Target, a NUDIX domain-containing protein: MLYVLAIIQSEDGRFLITRRALDKHWAAGWWEVTGGGVSAGETSAQAVVREVREETGLDVSGQPLVPVWRYRNVDLDRGDNYIVDIYHFHLSFRPEDVRLQEREAIGCQLATREQIDALAADGVFLHYERLRQALAAEAEGKPAPAPLAPPPASA

Starting design, a 64-residue minibinder: DLERELGERRYSLPQLDARSLPPRAREVLIRIRREAANRMRPGDHPYITPEQYRELREALEEGQ

Predicted starting complex, target first:
């Protein structure tokens, strides 16, 4: 299984983060970046453009569509065996340009790295360590992950 | 039975205010949250293991 995460950074250096609804309650949720599953017949790049558009209304199709980091999570006892491509986009937008899906998010904000670190210190920022590794690897100039073999179009 | 056995692999995270907990329970909760946050499939819900659930419950009971 293949998934994507999108780090969306504005011109002023802040990051777009959204607050996730939890289960059966619309109570305040944990915070995250945009992401989701790669569909059958989709590439990782196609999926990240679709997920960003669906979840935020923003368009990243004009950006370089190459992930900055890839990781695997393997825990066969829980049925977890999946790969995640992490993308990092720099985009000019205003908060009012964001169009959230009501069923998946209950709010958004542009957050500084310090604000994200504080959320992670409380344990309520999803994928934080994976995102931190992605940003660190990019800053260190590590090469982009090699493209995966195309998934079957109708698998 | 089968459904209970399958469900016991994953537990929902309790809605607790970490700042209202004794230090030991707070530390356990925050660690469990970080682990759940990193194991979650993008677009899914966070979960904890039965072992993490038991560990949290024990820490909460000790802090009474």

The binder met the target mainly through its second helix and the loop that followed. The helix lay along the target's Ala120 to Glu129 stretch, hydrogen bonding to its backbone. The loop reached across a strand surface bearing the target's Tyr3, Leu5, Asp80, Tyr82 and Val84. All structures and binding outcomes described here were computed, and none was measured in an assay.

The first variant combined Ile30Leu and Ala36Ser in the second helix. Ile30 had rested against the target's Asp122, while Ala36 had no lasting contact. Predicted binding was weaker than for the starting design. The binder could not be placed reliably on the target, so no contacts explained the loss, and neither substitution could be singled out.

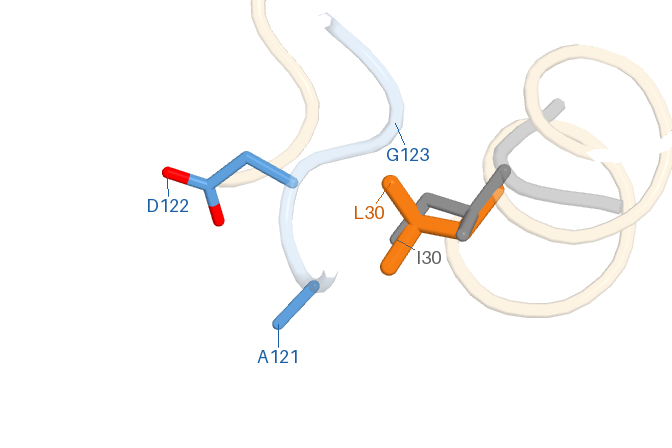
Ile30Leu beside the target's Ala121, Asp122 and Gly123, with the old side chain in gray, the new one in orange and target residues in blue. Here and below, any dashes link polar atoms that lie close in one sampled model; the description keeps to bonds found in a majority of the models.

Gly63Ala changed a third-helix residue that lay clear of the target. Predicted affinity was essentially unchanged, and the starting design was retained. Alanine generally suits a helix better than glycine, but it too stayed out of the interface.

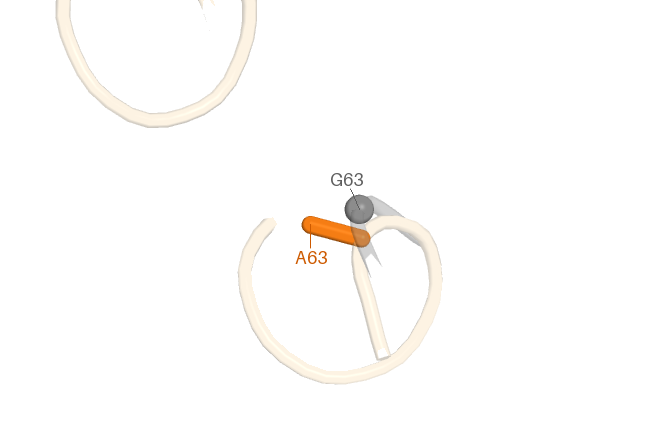
Gly63Ala, with no target residue near enough to be drawn.

Arg34Ala and Asn38Gly were made together in the second helix. Arg34 had hydrogen bonded to the backbone of the target's Ala120 and Ala121, and Asn38 to that of Glu129, against which it also rested. The modelled interaction became far weaker, with no dependable binding arrangement. Loss of these side-chain bonds was a likely cause, and glycine may also have loosened the helix.

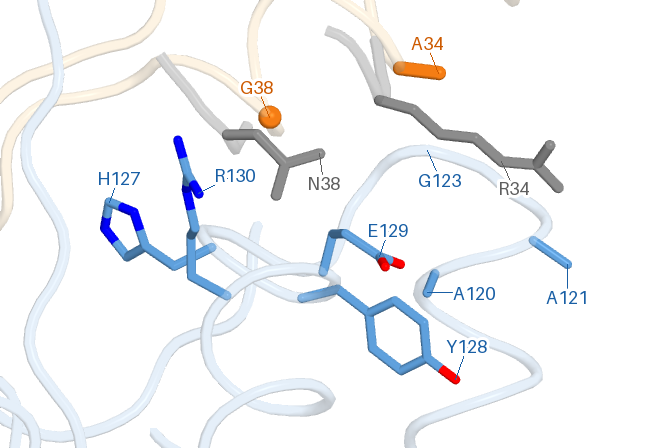
Arg34Ala and Asn38Gly with the target's Ala120, Ala121, Gly123 and His127 to Arg130.

Gln15Met altered the loop after the first helix, where the glutamine had no regular target partner. Predicted affinity fell. The methionine only grazed the target's Ala28, which did little to explain the result, although a largely exposed nonpolar side chain may have suited the loop poorly.

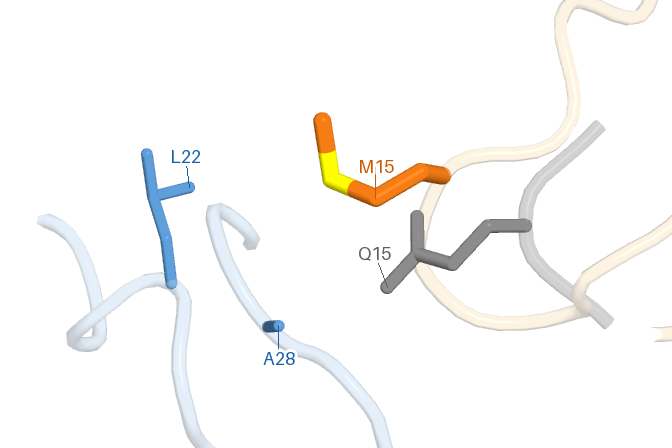
Gln15Met near the target's Leu22 and Ala28.

In the loop after the second helix, Asp44Trp replaced an aspartate in marginal contact with the target's Arg20. The substitution was expected to reduce affinity, and the binder's position became uncertain. The large indole may not have fitted, or the negative charge near that arginine may have been useful.

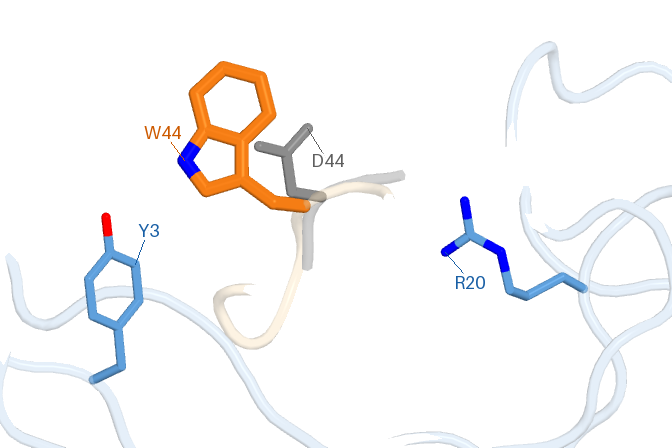
Asp44Trp with the target's Tyr3 and Arg20.

Arg34Ala was next made alone, at the residue that bonded to the backbone of the target's Ala120 and Ala121. Predicted binding was far weaker, and no reliable complex emerged. This substitution was thus enough for a large loss without Asn38Gly. Arginine probably anchored the binder by donating hydrogen bonds to carbonyls at the end of a target helix, which a methyl group cannot do.

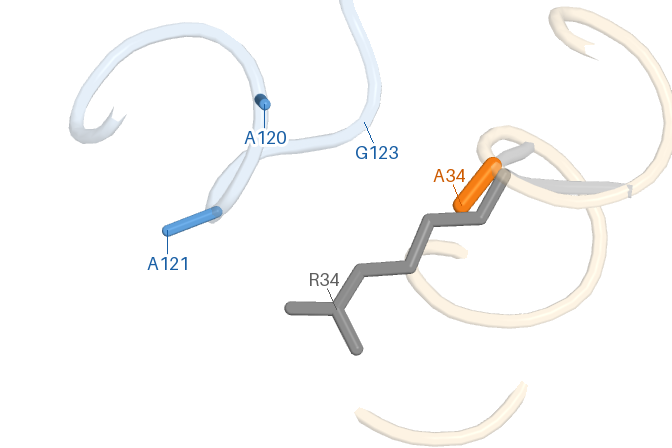
Arg34Ala facing the target's Ala120, Ala121 and Gly123.

Thr49Ser changed a loop residue that lay against the target's Arg78. The modelled interaction got weaker. Serine kept only a glancing contact with that arginine, and the binder's Arg39 now sat close to it. Reduced packing without threonine's methyl group and repulsion between the positive charges could both have contributed.

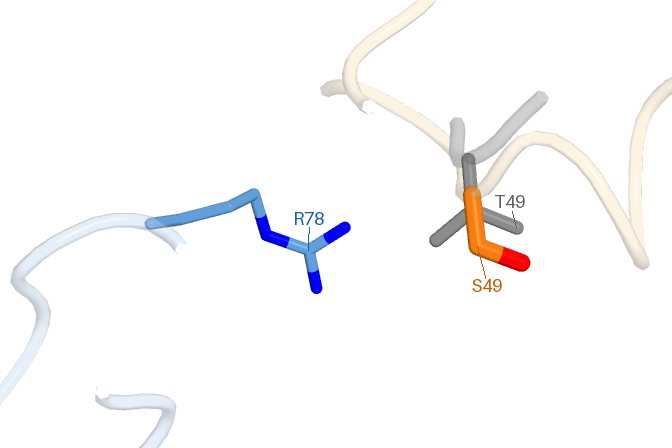
Thr49Ser next to the target's Arg78.

Leu13Ala, in the first loop, was paired with Arg39Trp, at the end of the second helix. Leu13 had leaned on the target's Trp30, and the backbone of Arg39 had hydrogen bonded to the target's Asn73 and Tyr82. Predicted affinity fell sharply. With no trustworthy placement of the binder, lost packing at position 13 could not be distinguished from possible crowding at position 39.

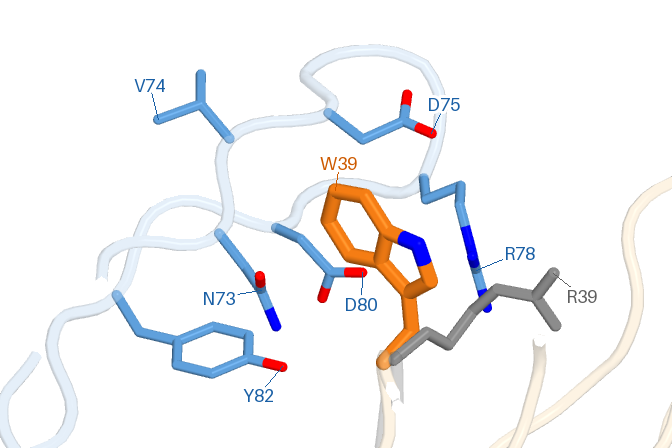
Arg39Trp among the target's Asn73, Arg78, Asp80 and Tyr82.

Ala36Ser and Gly63Ala were then combined, still on the starting design, at two helical positions without persistent target contacts. Predicted binding was stronger, and this variant became the best design so far. Neither new residue engaged the target steadily, but the interface rearranged. The binder's Tyr11 and Gln15 settled against the target's Trp26, and Pro14 replaced Leu13 on the target's Trp30. The binder's Met40 and Arg41 lost hydrogen bonds to the target's His127 and Gly79, respectively. Because Gly63Ala alone had been neutral, Ser36 seemed to help indirectly, by itself or together with Ala63.

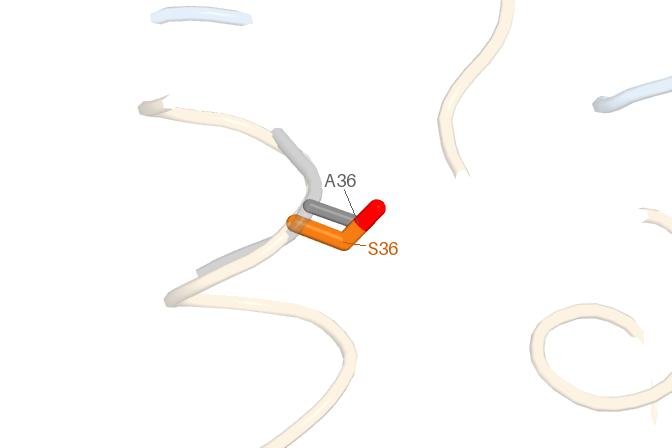
Ala36Ser, with no target residue within drawing range.

Ile30Leu and Met40Val were added to that design. Ile30 had contacted the target's Asp122. Met40, just past the second helix, had lain against the target's Leu126 and His127, with its backbone bonded to the target's Tyr82. Predicted affinity rose, and both substitutions were carried forward. Leu30 preserved the Asp122 contact, while Val40 rested on His127 and made its backbone hydrogen bond there instead. The binder's Ser12 took over the target's Trp26 from Tyr11 and Gln15 and bonded to the target backbone at Ala28, and Pro14 reached the target's Val124. The compact, branched valine may have seated the loop better, although its effect was not separated from that of Leu30.

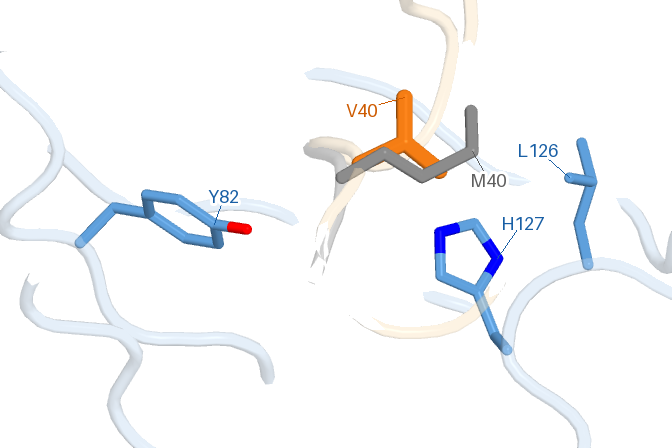
Met40Val with the target's Tyr82, Leu126 and His127.

The next variant carried Asn38Arg and Gly43Gln. Asn38 had bonded to the backbone of the target's Glu129, and Gly43, in the loop, had skimmed the target's Arg20, Gly35 and Gly36. The modelled interaction was far weaker than for the best design so far, and the binder found no well-defined position. Both new side chains were larger, and either could have been hard to accommodate so near the target backbone.

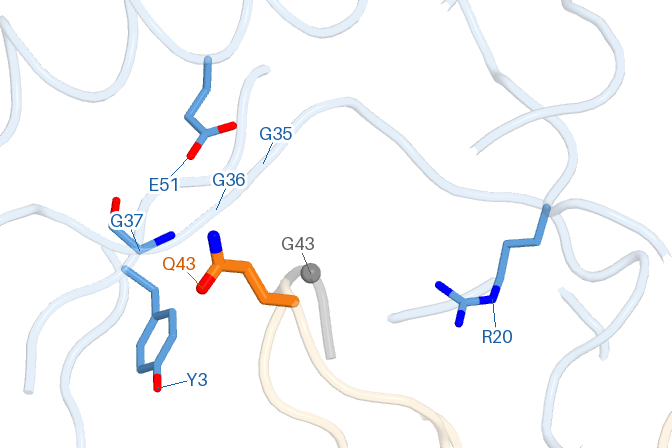
Gly43Gln near the target's Tyr3, Arg20, Gly35 to Gly37 and Glu51.

Arg10Phe, in the first helix, came with Arg41Met, in the loop after the second. Arg10 had only brushed the target's Trp26. Arg41 had lain across the target's Met1, Tyr3 and Tyr82, hydrogen bonded to Tyr3 and the Gly79 backbone, and formed a salt bridge with Asp80. The pair was expected to reduce affinity greatly. Phe10 found no stable partner, Met41 made only faint contact with the target's Tyr3 and Trp26, and the binder shifted so that its Arg39 paired with the target's Asp80. Losing the polar network of Arg41 seemed the likelier cause, but Phe10 could have contributed.

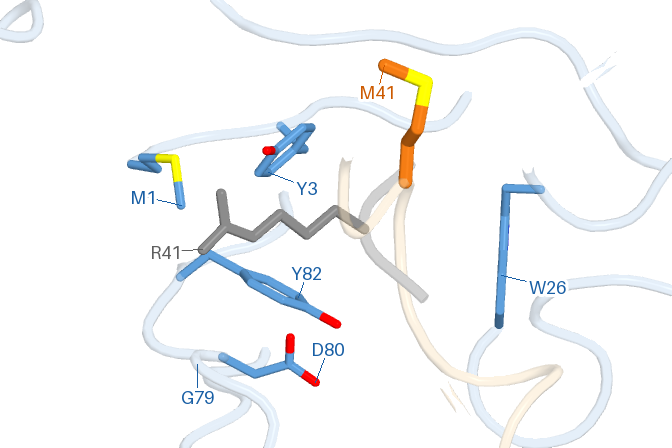
Arg41Met with the target's Met1, Tyr3, Trp26, Gly79, Asp80 and Tyr82.

Arg41Gln then changed that same arginine, the partner of the target's Asp80, on its own. Predicted binding was weaker. Glutamine still lay against the target's Tyr3 and Tyr82 and hydrogen bonded to Tyr3, but the salt bridge and the contacts with the target's Gly79 and Met1 were gone. A neutral polar side chain apparently replaced only part of what arginine's charge and reach supplied.

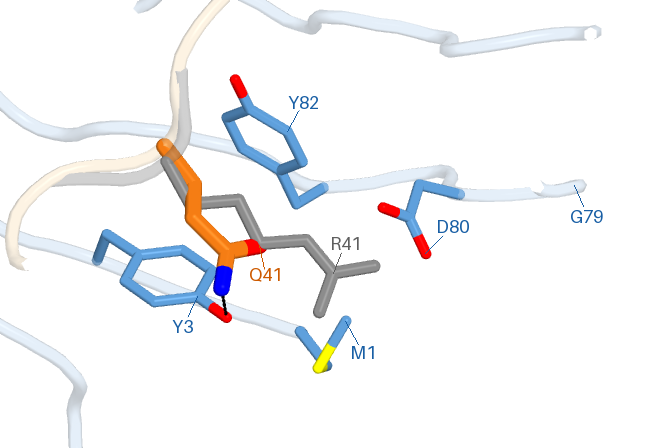
Arg41Gln with the target's Met1, Tyr3, Gly79, Asp80 and Tyr82.

Leu13Glu replaced a first-loop leucine that by then only lightly touched the target's Trp26 and Trp30. The modelled interaction got stronger, making this the best design so far. Glu13 had no consistent target contact. Elsewhere, the binder's Ser36 now lay against the target's Trp26 and hydrogen bonded to it, and Pro42 reached the target's Gly35, while the binder's Ser12, Pro14 and Ala37 gave up some contacts. Glutamate may have suited a position that had become exposed, letting nearby residues settle differently.

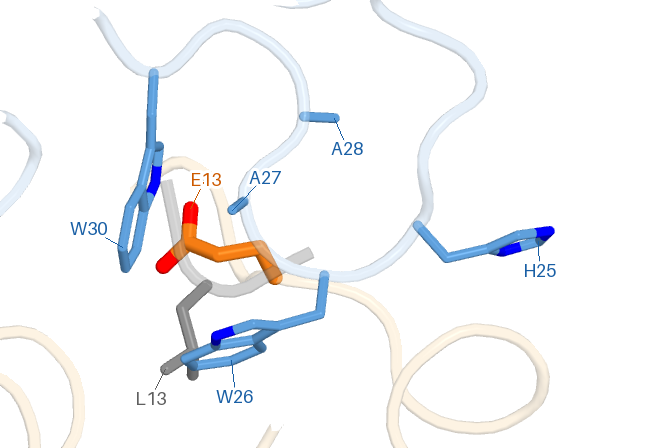
Leu13Glu near the target's His25 to Ala28 and Trp30.

Tyr11Phe and Tyr47Trp exchanged aromatic residues in the two loops. Both tyrosines had grazed the target's Trp26, and Tyr47 also its Arg78. Predicted affinity stayed about level, and neither substitution was kept. Phe11 remained peripheral, while Trp47 made fuller contact with Arg78. The binder's Glu5 and Pro46 gained contacts with the target's His25 and Trp26, respectively, but Arg33 left the target's Val124, so gains and losses may have cancelled.

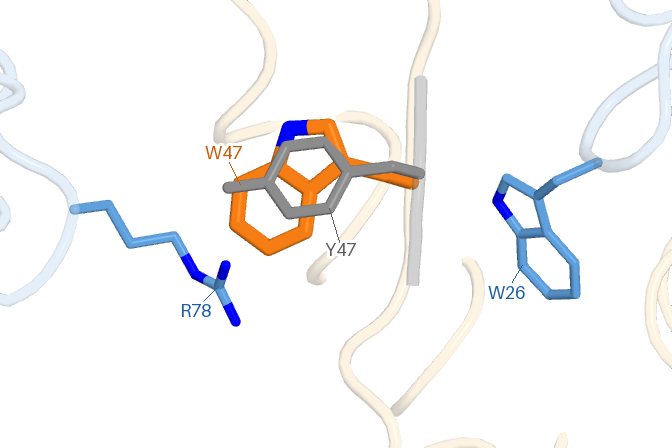
Tyr47Trp with the target's Trp26 and Arg78.

Ala37Asp and Asn38Ala altered neighbours in the second helix. Ala37 had sat against the target's Leu126 and shared a backbone-to-backbone hydrogen bond with His127. Asn38 had bonded to the target backbone at Tyr128 and Glu129. Predicted affinity dropped steeply. Asp37 still touched Leu126 and bonded to the His127 backbone, but Ala38 bonded only through its own backbone, to the target's Asn73. The binder's Ser36 also left the target's Trp26. Removal of the asparagine amide, a charge beside a leucine, or both could have been responsible.

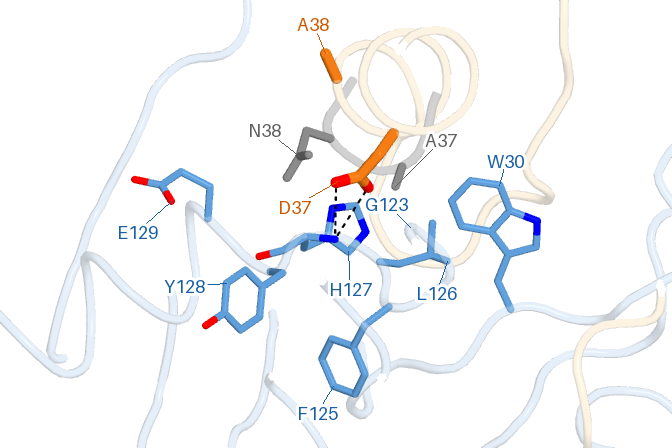
Ala37Asp and Asn38Ala with the target's Trp30, Gly123 and Phe125 to Glu129.

Asn38Lys was combined with Ile48Leu. Asn38 had held the backbone of the target's Tyr128 and Glu129, and the loop residue Ile48 had rested on the target's Trp26. Predicted binding was much weaker. The binder shifted, leaving Lys38 in slight contact with the target's Asn73 and Leu48 without a lasting partner. Its Ser36 and Ala37 also parted from the target's Trp26 and Leu126, respectively. Lysine probably could not reproduce the short amide's hydrogen bonds, although the share due to Leu48 remained unknown.

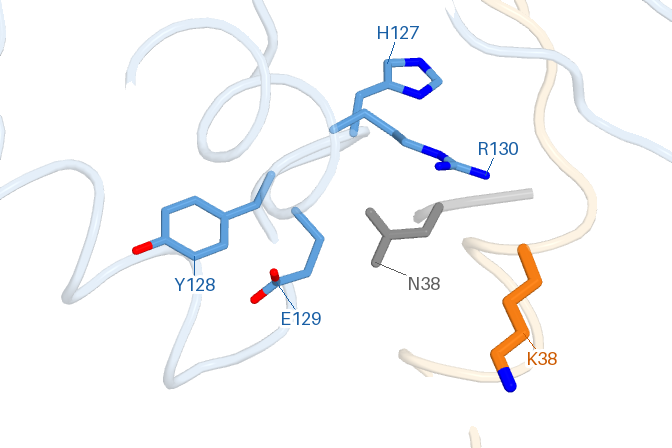
Asn38Lys beside the target's His127 to Arg130.

The best design overall carried Leu13Glu, Ile30Leu, Ala36Ser, Met40Val and Gly63Ala, and its predicted binding was far stronger than that of the starting design, with a confidently modelled interface.

Final design: DLERELGERRYSEPQLDARSLPPRAREVLLRIRRESANRVRPGDHPYITPEQYRELREALEEAQ

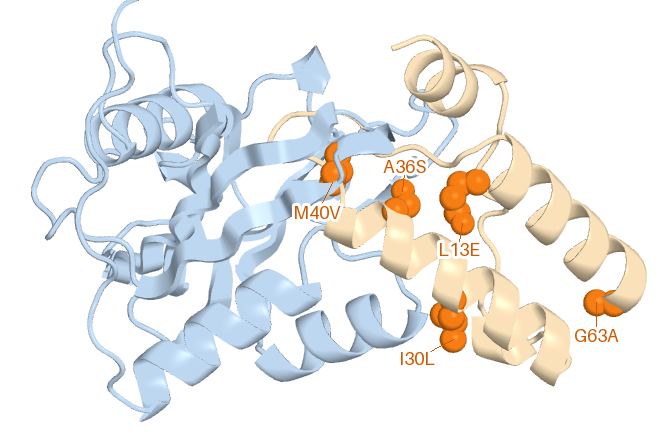
The whole final complex, with the target in pale blue, the binder in pale orange and the side chains that differ from the start as orange spheres.

The predictions favored a binder whose second helix hydrogen bonded to the target backbone. That meant arginine at position 34 for the target's Ala121, and probably asparagine at 38 for its Tyr128 and Glu129, although Asn38 was only ever replaced alongside another residue. The binder's Arg33 bonded to the target backbone at Asp122, and a small alanine at 37 fitted against the target's Leu126. In the following loop, arginine was favored at 41, where it could both lie on the target's tyrosines and pair with its Asp80, while Pro42 covered the nonpolar strand surface.

Around this core, the predictions favored modest changes: serine at 36 beside the target's Trp26, valine at 40 together with leucine at 30, and glutamate at 13, away from the contact surface. They argued against removing the arginines at 34 and 41, trimming Thr49 or placing methionine at 15. They also disfavored tryptophan at 44 and, on evidence from paired substitutions only, a charge at 37, tryptophan at 39 or a larger residue in place of Gly43.